# Fitting a nanobody to a DUF768 helical surface

A phenylalanine stands out from a helix of this target, a greasy ring beside a run of acidic side chains. The target is a DUF768 domain-containing protein from Alphaproteobacteria, possibly a single domain of it, and the binder is a 113-residue nanobody. None of these binders has been made or tested, so the structures and binding effects are all predictions.

Target sequence: MDVHTTKFITDWTTEHAPPGAVRDRRVEASRLAARLLNHGATKGLEREDIEEAIGADLEFYMFQAISKAMKQHNGMSDRALRDTPRLRGTLHLSI

Starting nanobody: DVQLVESGGGLVQPGGSLRLSCAASESLSRLRTLAWYRQGPGEQRELVAVITAYLTTVYADSVKGRFTISRDNAKNMVYLLMSNLRPEDTAVYYCNRFDAEPWGQGTQVTVSS

In silico complex, binder last:
């Protein structure tokens, strides 16, 4: 496992994953994967190098990152709802 | 192209257990992300469980704590152990890579009293 490659992927993904709800997580995962591949190519990284470092298909990795960001966004909504408790709600993320 | 063939479905009572199997036509170790999906009547196919090359597992909230995905690369097999089954788990179950084609025929699971 290449620590530099792994850190590049995790840092880039954290920075570029959409910060909230998306219309279609699968479509956004594909778009985010394509963006990473284009950027990684400028650094000499191919899809195989990236997927070897993360141990998963890139699109699934991005789907997970988007799902996590949605969950964090819903957590912020829960904080706002706690400040107005009569409107409190929680959304579950399915994978 | 890899082919994945599902089996092990059947009729089971609520609260029961069932193990689904998925046989790969080529070396499973070359496939990084493997998943089980399900599709109920008139519903869209939904992701149920995923296992990665590093054996990290992820589950849909609806099955978390009840289902276990595993892979045996030496036998080219993926498994889904289903426990504490409920009527809403009734579906055709499919094994595949993440968001890939083609789909197999699936295996029917029916949970009914």
């Amino acid at each position: 496992m290449d620590v530099h490659t792994t850190k590049f992927i995790t840092d880039w993904t954290t920075e570029h994953a959409p910060p909230g709800a998306v219309r279609d997580r699968r479509v956004e995962a594909s778009r985010l994967a394509a963006r990473l591949l284009n950027h990684g190519a400028t650094k000499g990284l191919e899809r195989e190098d990236i997927e070897e470092a993360i141990g998963a298909d890139l699109e699934f990795y991005m789907f997970q990152a988007i799902s996590k960001a949605m969950k964090q966004h819903n957590g912020m909504s829960d904080r706002a709802l706690r400040d107005t408790p009569r409107l409190r709600g929680t959304l579950h993320l399915s994978i | 192209d890899v082919q994945l063939v599902e089996s092990g479905g059947g009729l089971v009572q609520p609260g029961g257990s069932l193990r689904l199997s998925c046989a790969a036509s080529e070396s499973l170790s070359r496939l990084r992300t493997l998943a089980w999906y399900r599709q109920g009547p008139g519903e869209q196919r939904e992701l149920v469980a995923v296992i990665t090359a590093y054996l990290t597992t992820v589950y849909a909230d609806s099955v978390k704590g009840r289902f276990t995905i595993s892979r045996d690369n030496a036998k080219n097999m993926v498994y889904l152990l289903m426990s504490n089954l409920r009527p809403e788990d009734t579906a055709v179950y499919y094994c595949n890579r993440f968001d890939a084609e083609p789909w197999g025929q699936g295996t029917q699971v029916t949970v009914s009293s």

Numbering runs sequentially along each chain and follows no antibody scheme. That phenylalanine is the target's F60, touched at the start by the binder's T33, V50, V58 and F98. Each round alters the best design so far, called the parent sequence.

## 1. CDR1 and CDR3

What happens with T33L, R97N and F98Y together? The variant comes out far behind in the prediction, with no reliable placement on the target.

In the parent sequence, T33 hydrogen-bonds to the backbone of target D57, R97 forms a salt bridge with D57, and F98 rests against target E59, F60 and F63. Losing both polar links to D57 may be costly, but the three effects cannot be separated.

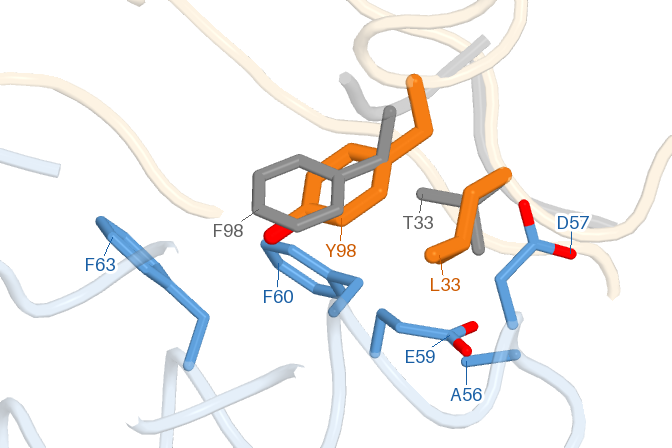
F98Y and T33L overlaid on the earlier pose near target D57, E59, F60 and F63, with old side chains gray, new ones orange and target residues blue. Dashes in these pictures mark polar contacts in a single prediction; the discussion ignores those that don't recur across predictions.

## 2. CDR2 and CDR3

How do Y54F, V58I and D99W fare? The modelled interface improves greatly, and this becomes the parent sequence.

Binder F54 still lies against target I54 and G55, but gives up the tyrosine's contact with M1 and its hydrogen bond to the E52 backbone. I58 keeps target F60 and Q64 while leaving I95. W99 trades a salt bridge with target R26 for packing against it, and binder R32 loses its salt bridge to E52. These losses hardly explain a gain. An indole lying against arginine may help, but no substitution can claim the credit alone.

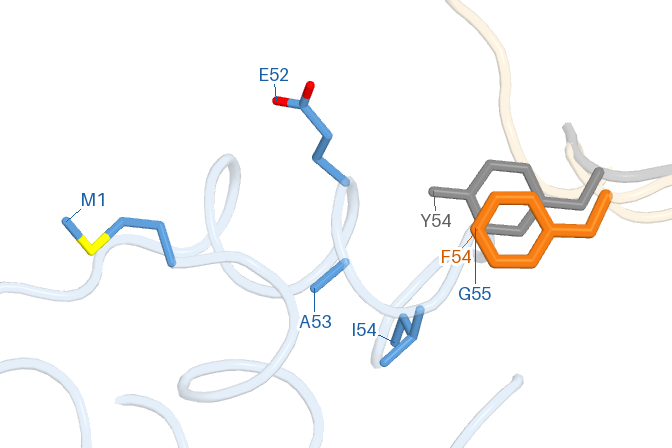
Y54F beside target M1, E52, A53, I54 and G55.

## 3. All three loops

What about T33S, F54K and W99L? Predicted binding is much weaker, and no dependable pose emerges.

Serine keeps a hydroxyl but lacks threonine's methyl, where the binder meets target D57 and F60. The rings against target I54, G55 and R26 also disappear, so lost packing is a plausible cause.

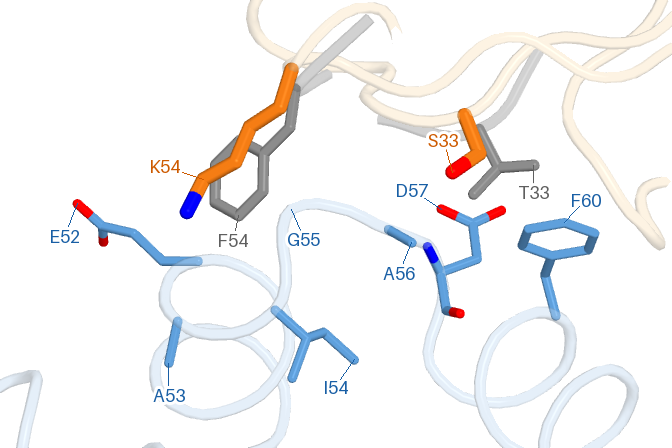
T33S and F54K overlaid on the earlier pose, near target I54, G55, D57 and F60.

## 4. CDR1 and CDR2

Where do T33P, A53Y and F54L lead? Predicted affinity decreases sharply, leaving the pose uncertain.

Proline lacks both polar groups, hydroxyl and backbone NH, that T33 can offer the target's D57 backbone. Binder A53 makes a backbone-to-backbone hydrogen bond with target G55, a close approach that tyrosine might crowd, while leucine removes the neighboring ring. Any of these could matter.

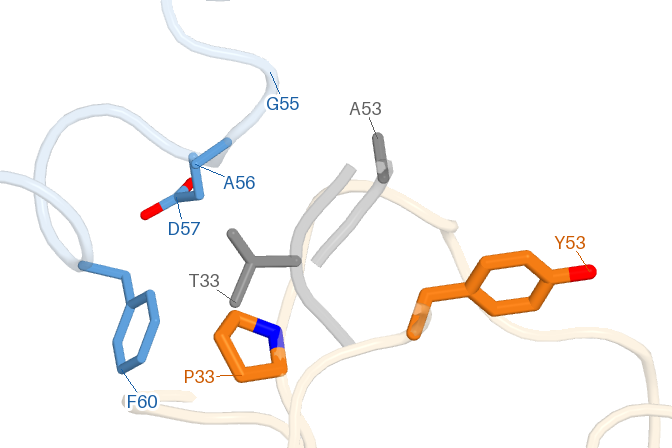
T33P and A53Y with target G55, A56, D57 and F60.

## 5. Position 99

What does W99N do by itself? It is computed to be highly unfavorable.

Asparagine in this CDR3 position hydrogen-bonds to target R26, where tryptophan packs against it. Arginine's flat, charged end and long stem suit an aromatic face, and one hydrogen bond apparently cannot replace that surface.

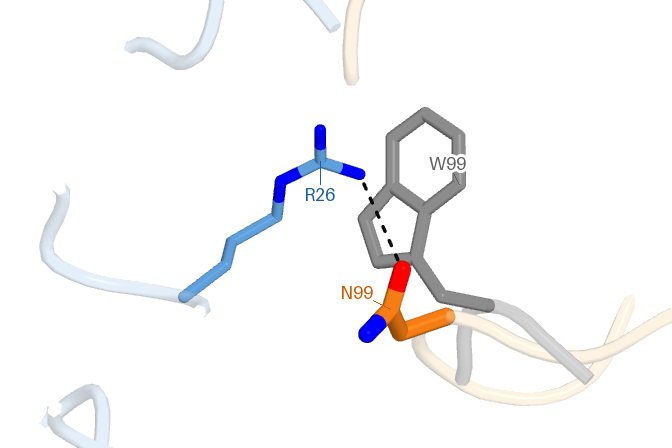
W99N next to target R26.

## 6. Position 32

How does the binder respond to R32N? The modelled interface deteriorates badly, with no trustworthy pose.

In CDR1, R32 forms salt bridges with target E48 and E51, hydrogen-bonds to the E51 backbone, and lies along E51, E52, G55 and A56. Asparagine is short and neutral, so it probably lacks both the reach and the charge for this acidic patch.

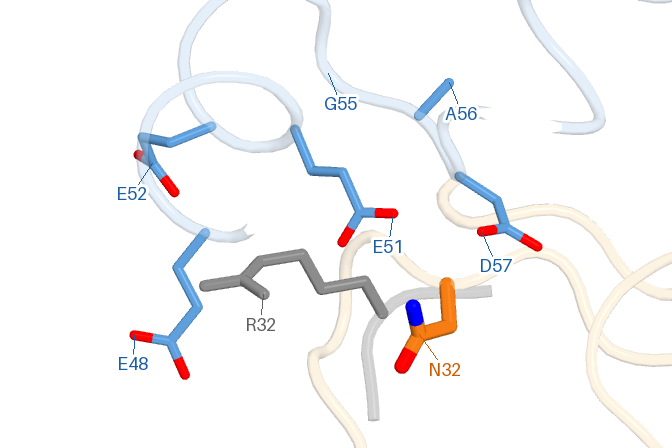
R32N facing target E48, E51, E52, G55 and A56.

## 7. Positions 32, 54 and 99

And R32L with F54R and W99N? This combination falls far behind in the prediction and finds no convincing pose.

Leucine cannot pair with the target's glutamates, and the rings against target G55 and R26 are gone. W99N is already costly alone, so the other two shares are unclear.

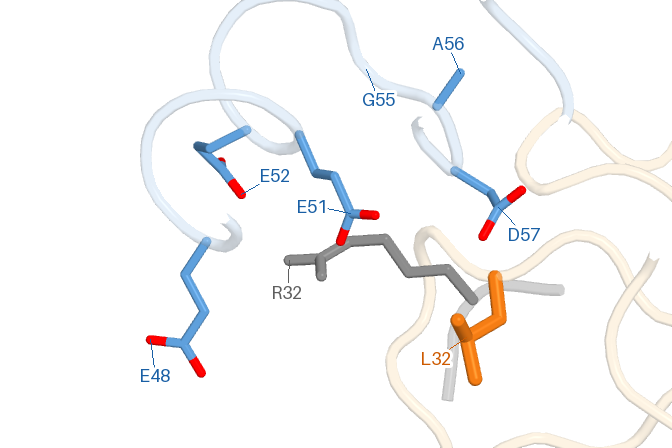
R32L near target E48, E51, E52, G55 and A56.

## 8. Positions 33, 54 and 59

What follows from T33S, F54Y and Y59L? Predicted binding weakens greatly, and the binder's placement is uncertain.

Tyrosine at 54 is the starting residue, and Y59 in CDR2 has no steady target contact in the parent sequence. Threonine's lost methyl near target D57 and F60 might matter, as might a change in loop support, but the contacts do not settle it.

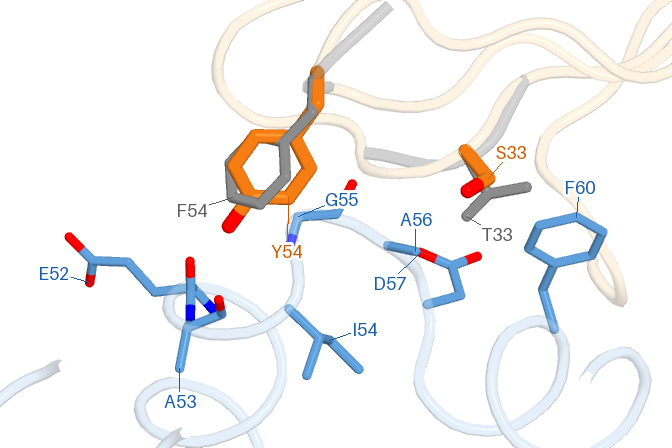
F54Y and T33S overlaid on the earlier pose, near target I54, G55, D57 and F60.

## 9. Positions 32, 54 and 58

How do R32Y, F54W and I58V compare with the parent sequence? Together they are computed to be strongly unfavorable.

Y32 touches target E51 and A56 but makes no salt bridges. W54 spreads over target M1, A53, I54 and G55, while V58 touches L93 instead of F60 and Q64. The broader ring perhaps cannot make up for the missing charge.

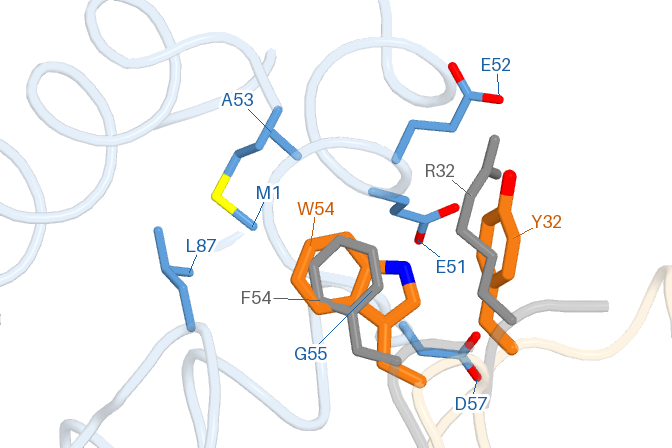
R32Y and F54W among target M1, E51, E52, A53 and G55.

## 10. Position 54

What does F54R bring alone? A large decrease in predicted affinity.

Arginine hydrogen-bonds to the backbone of target E52 and A53 and still touches G55, but leaves I54. The pose shifts: binder R32 regains its E52 salt bridge, while binder A53 loses its backbone bond and packing with G55. The new polar links seem a poor exchange for a close fit.

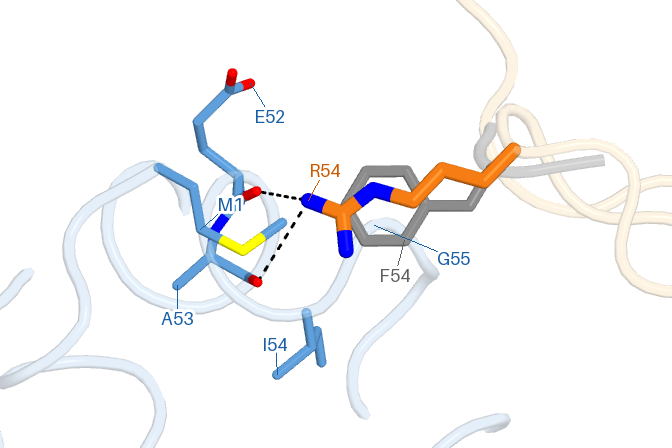
F54R beside target E52, A53, I54 and G55.

## 11. Position 54 again

What if the substitution is F54N? The design comes out far behind in the prediction.

Asparagine only grazes target G55, and binder A53 stops packing there too. Glycine has no side chain, so it leaves backbone exposed that a flat ring can cover. Together with round 10, this suggests F54 helps seat CDR2.

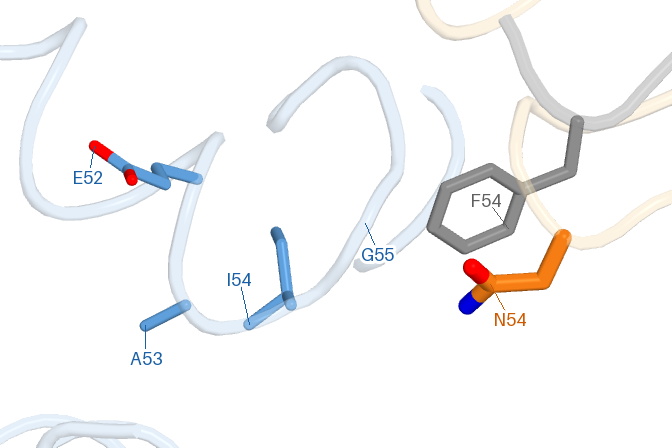
F54N near target I54 and G55.

## 12. Positions 32, 54 and 99 again

What comes of R32S, F54K and W99N? The modelled interface deteriorates greatly.

S32 just brushes target D57, and K54 scarcely reaches G55. In a shifted pose, N99 hydrogen-bonds to target R26, S30 and E59, binder R30 pairs with E52, and binder L31 meets E51 and G55. However, binder T33 and A53 lose their bonds to the target backbone. The new contacts apparently do not replace the original anchors.

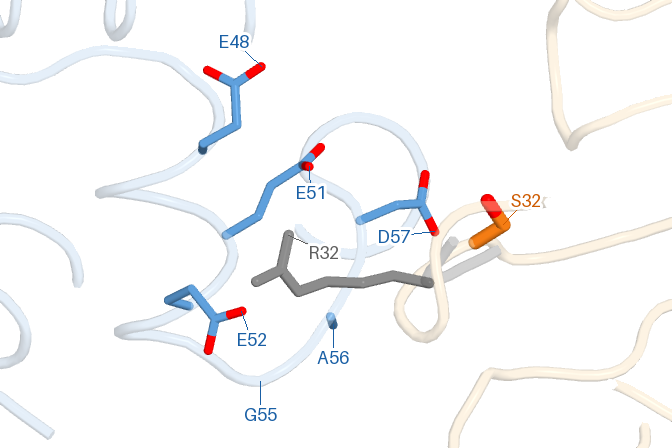
R32S with target E48, E51, E52, G55, A56 and D57.

## 13. Position 58

What does I58S do? Predicted binding is stronger, and this variant becomes the parent sequence.

Isoleucine in this CDR2 position leans on target F60 and Q64. Serine instead hydrogen-bonds to Q64 and nestles against L93 and I95 at the target's C-terminus. A small polar side chain may satisfy the glutamine while letting that tail approach.

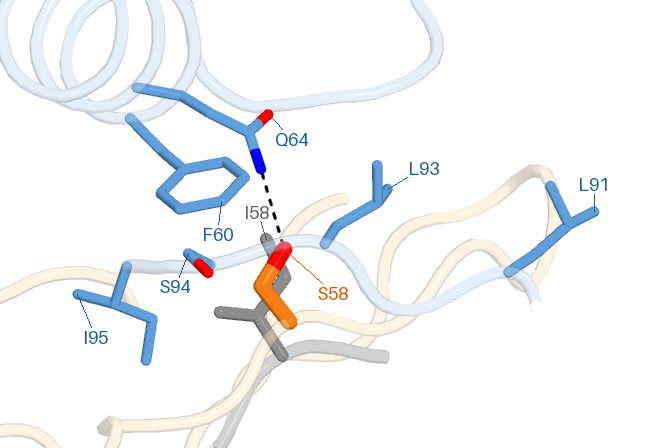
I58S among target F60, Q64, L93 and I95.

## 14. Position 32 in the new parent sequence

How does R32S fare alone? Predicted affinity drops steeply, and no reliable pose is found.

The parent's R32 still bridges target E48 and E51. Serine has no charge and is probably too short to reach them.

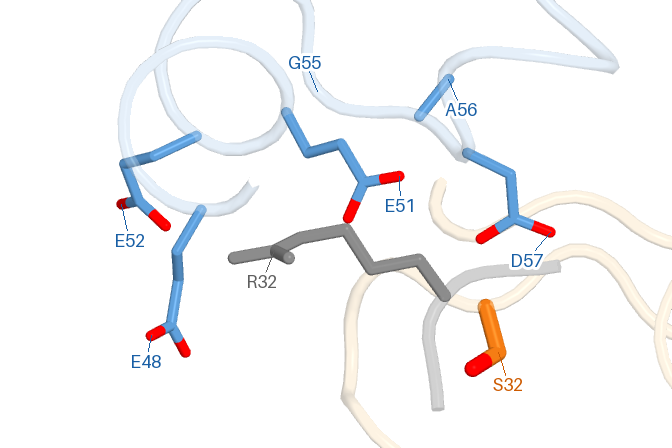
R32S facing target E48, E51, G55 and A56.

## 15. Position 32 again

And R32T? It too is computed to be very unfavorable, with an uncertain pose.

Threonine offers a methyl beyond serine, but no way to pair charges with target E48 and E51. As with the other replacements here, missing length and charge are the likely explanation.

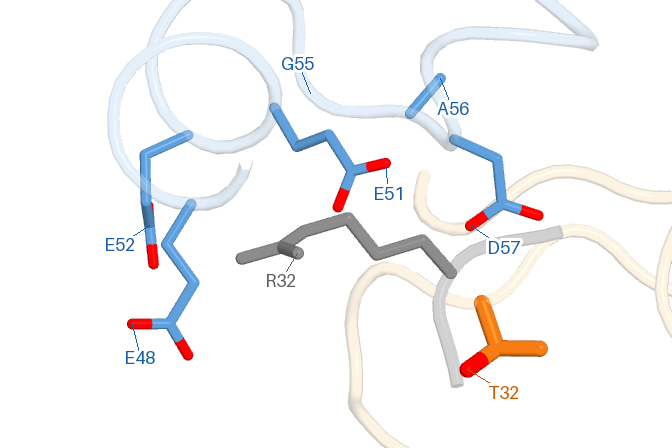
R32T near target E48, E51, G55 and A56.

## 16. Positions 32, 53 and 99

What results from R32S, A53G and W99N? Predicted binding is far weaker, without a dependable pose.

The binder gives up the side chains that meet target E48, E51 and R26, and glycine removes the methyl beside G55. R32S and W99N are each costly alone, so this says little about A53G.

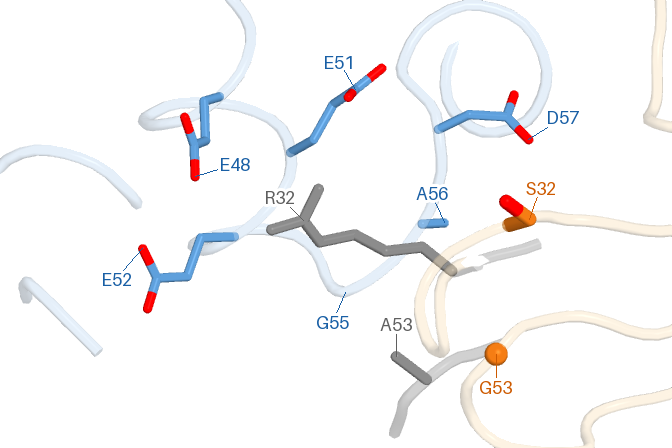
R32S and A53G near target E48, E51, G55 and A56.

## What this target wants

The best design comes from round 13. It carries Y54F, V58S and D99W, has a confidently modelled interface, and comes out far ahead of the start in the prediction.

Final nanobody: DVQLVESGGGLVQPGGSLRLSCAASESLSRLRTLAWYRQGPGEQRELVAVITAFLTTSYADSVKGRFTISRDNAKNMVYLLMSNLRPEDTAVYYCNRFWAEPWGQGTQVTVSS

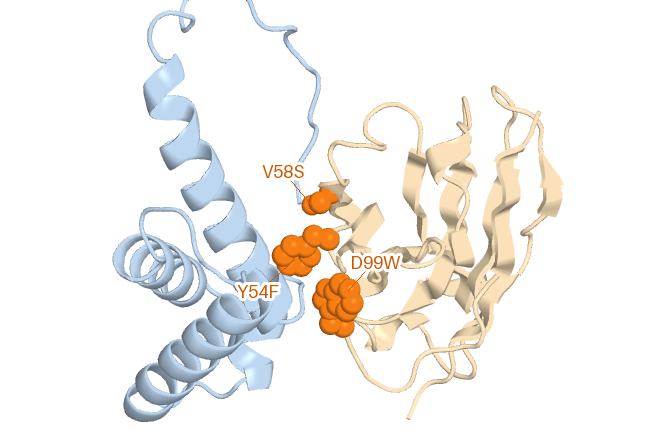
The whole final complex, with the target pale blue, the binder pale orange and side chains that differ from the start as orange spheres.

The predictions favor a long, positive arginine at binder position 32 for target E48 and E51, a phenylalanine ring at 54 over target I54 and G55, and tryptophan at 99 against target R26. At 58 they prefer a small hydrogen-bonding serine to isoleucine, facing target Q64. Nearby, binder Y59 now bonds backbone to backbone with target L93 and I95, and framework K64 hydrogen-bonds to target S94.

Binder T33 and R97 hold target D57, binder A53 meets G55, and F98 covers F60 and F63. These are changed only in combinations, so the case for keeping each is less direct.

The predictions argue against short or neutral residues at 32, arginine or asparagine at 54, and asparagine at 99. At those last two positions, giving up an aromatic surface is computed to be unfavorable even when a new hydrogen bond forms.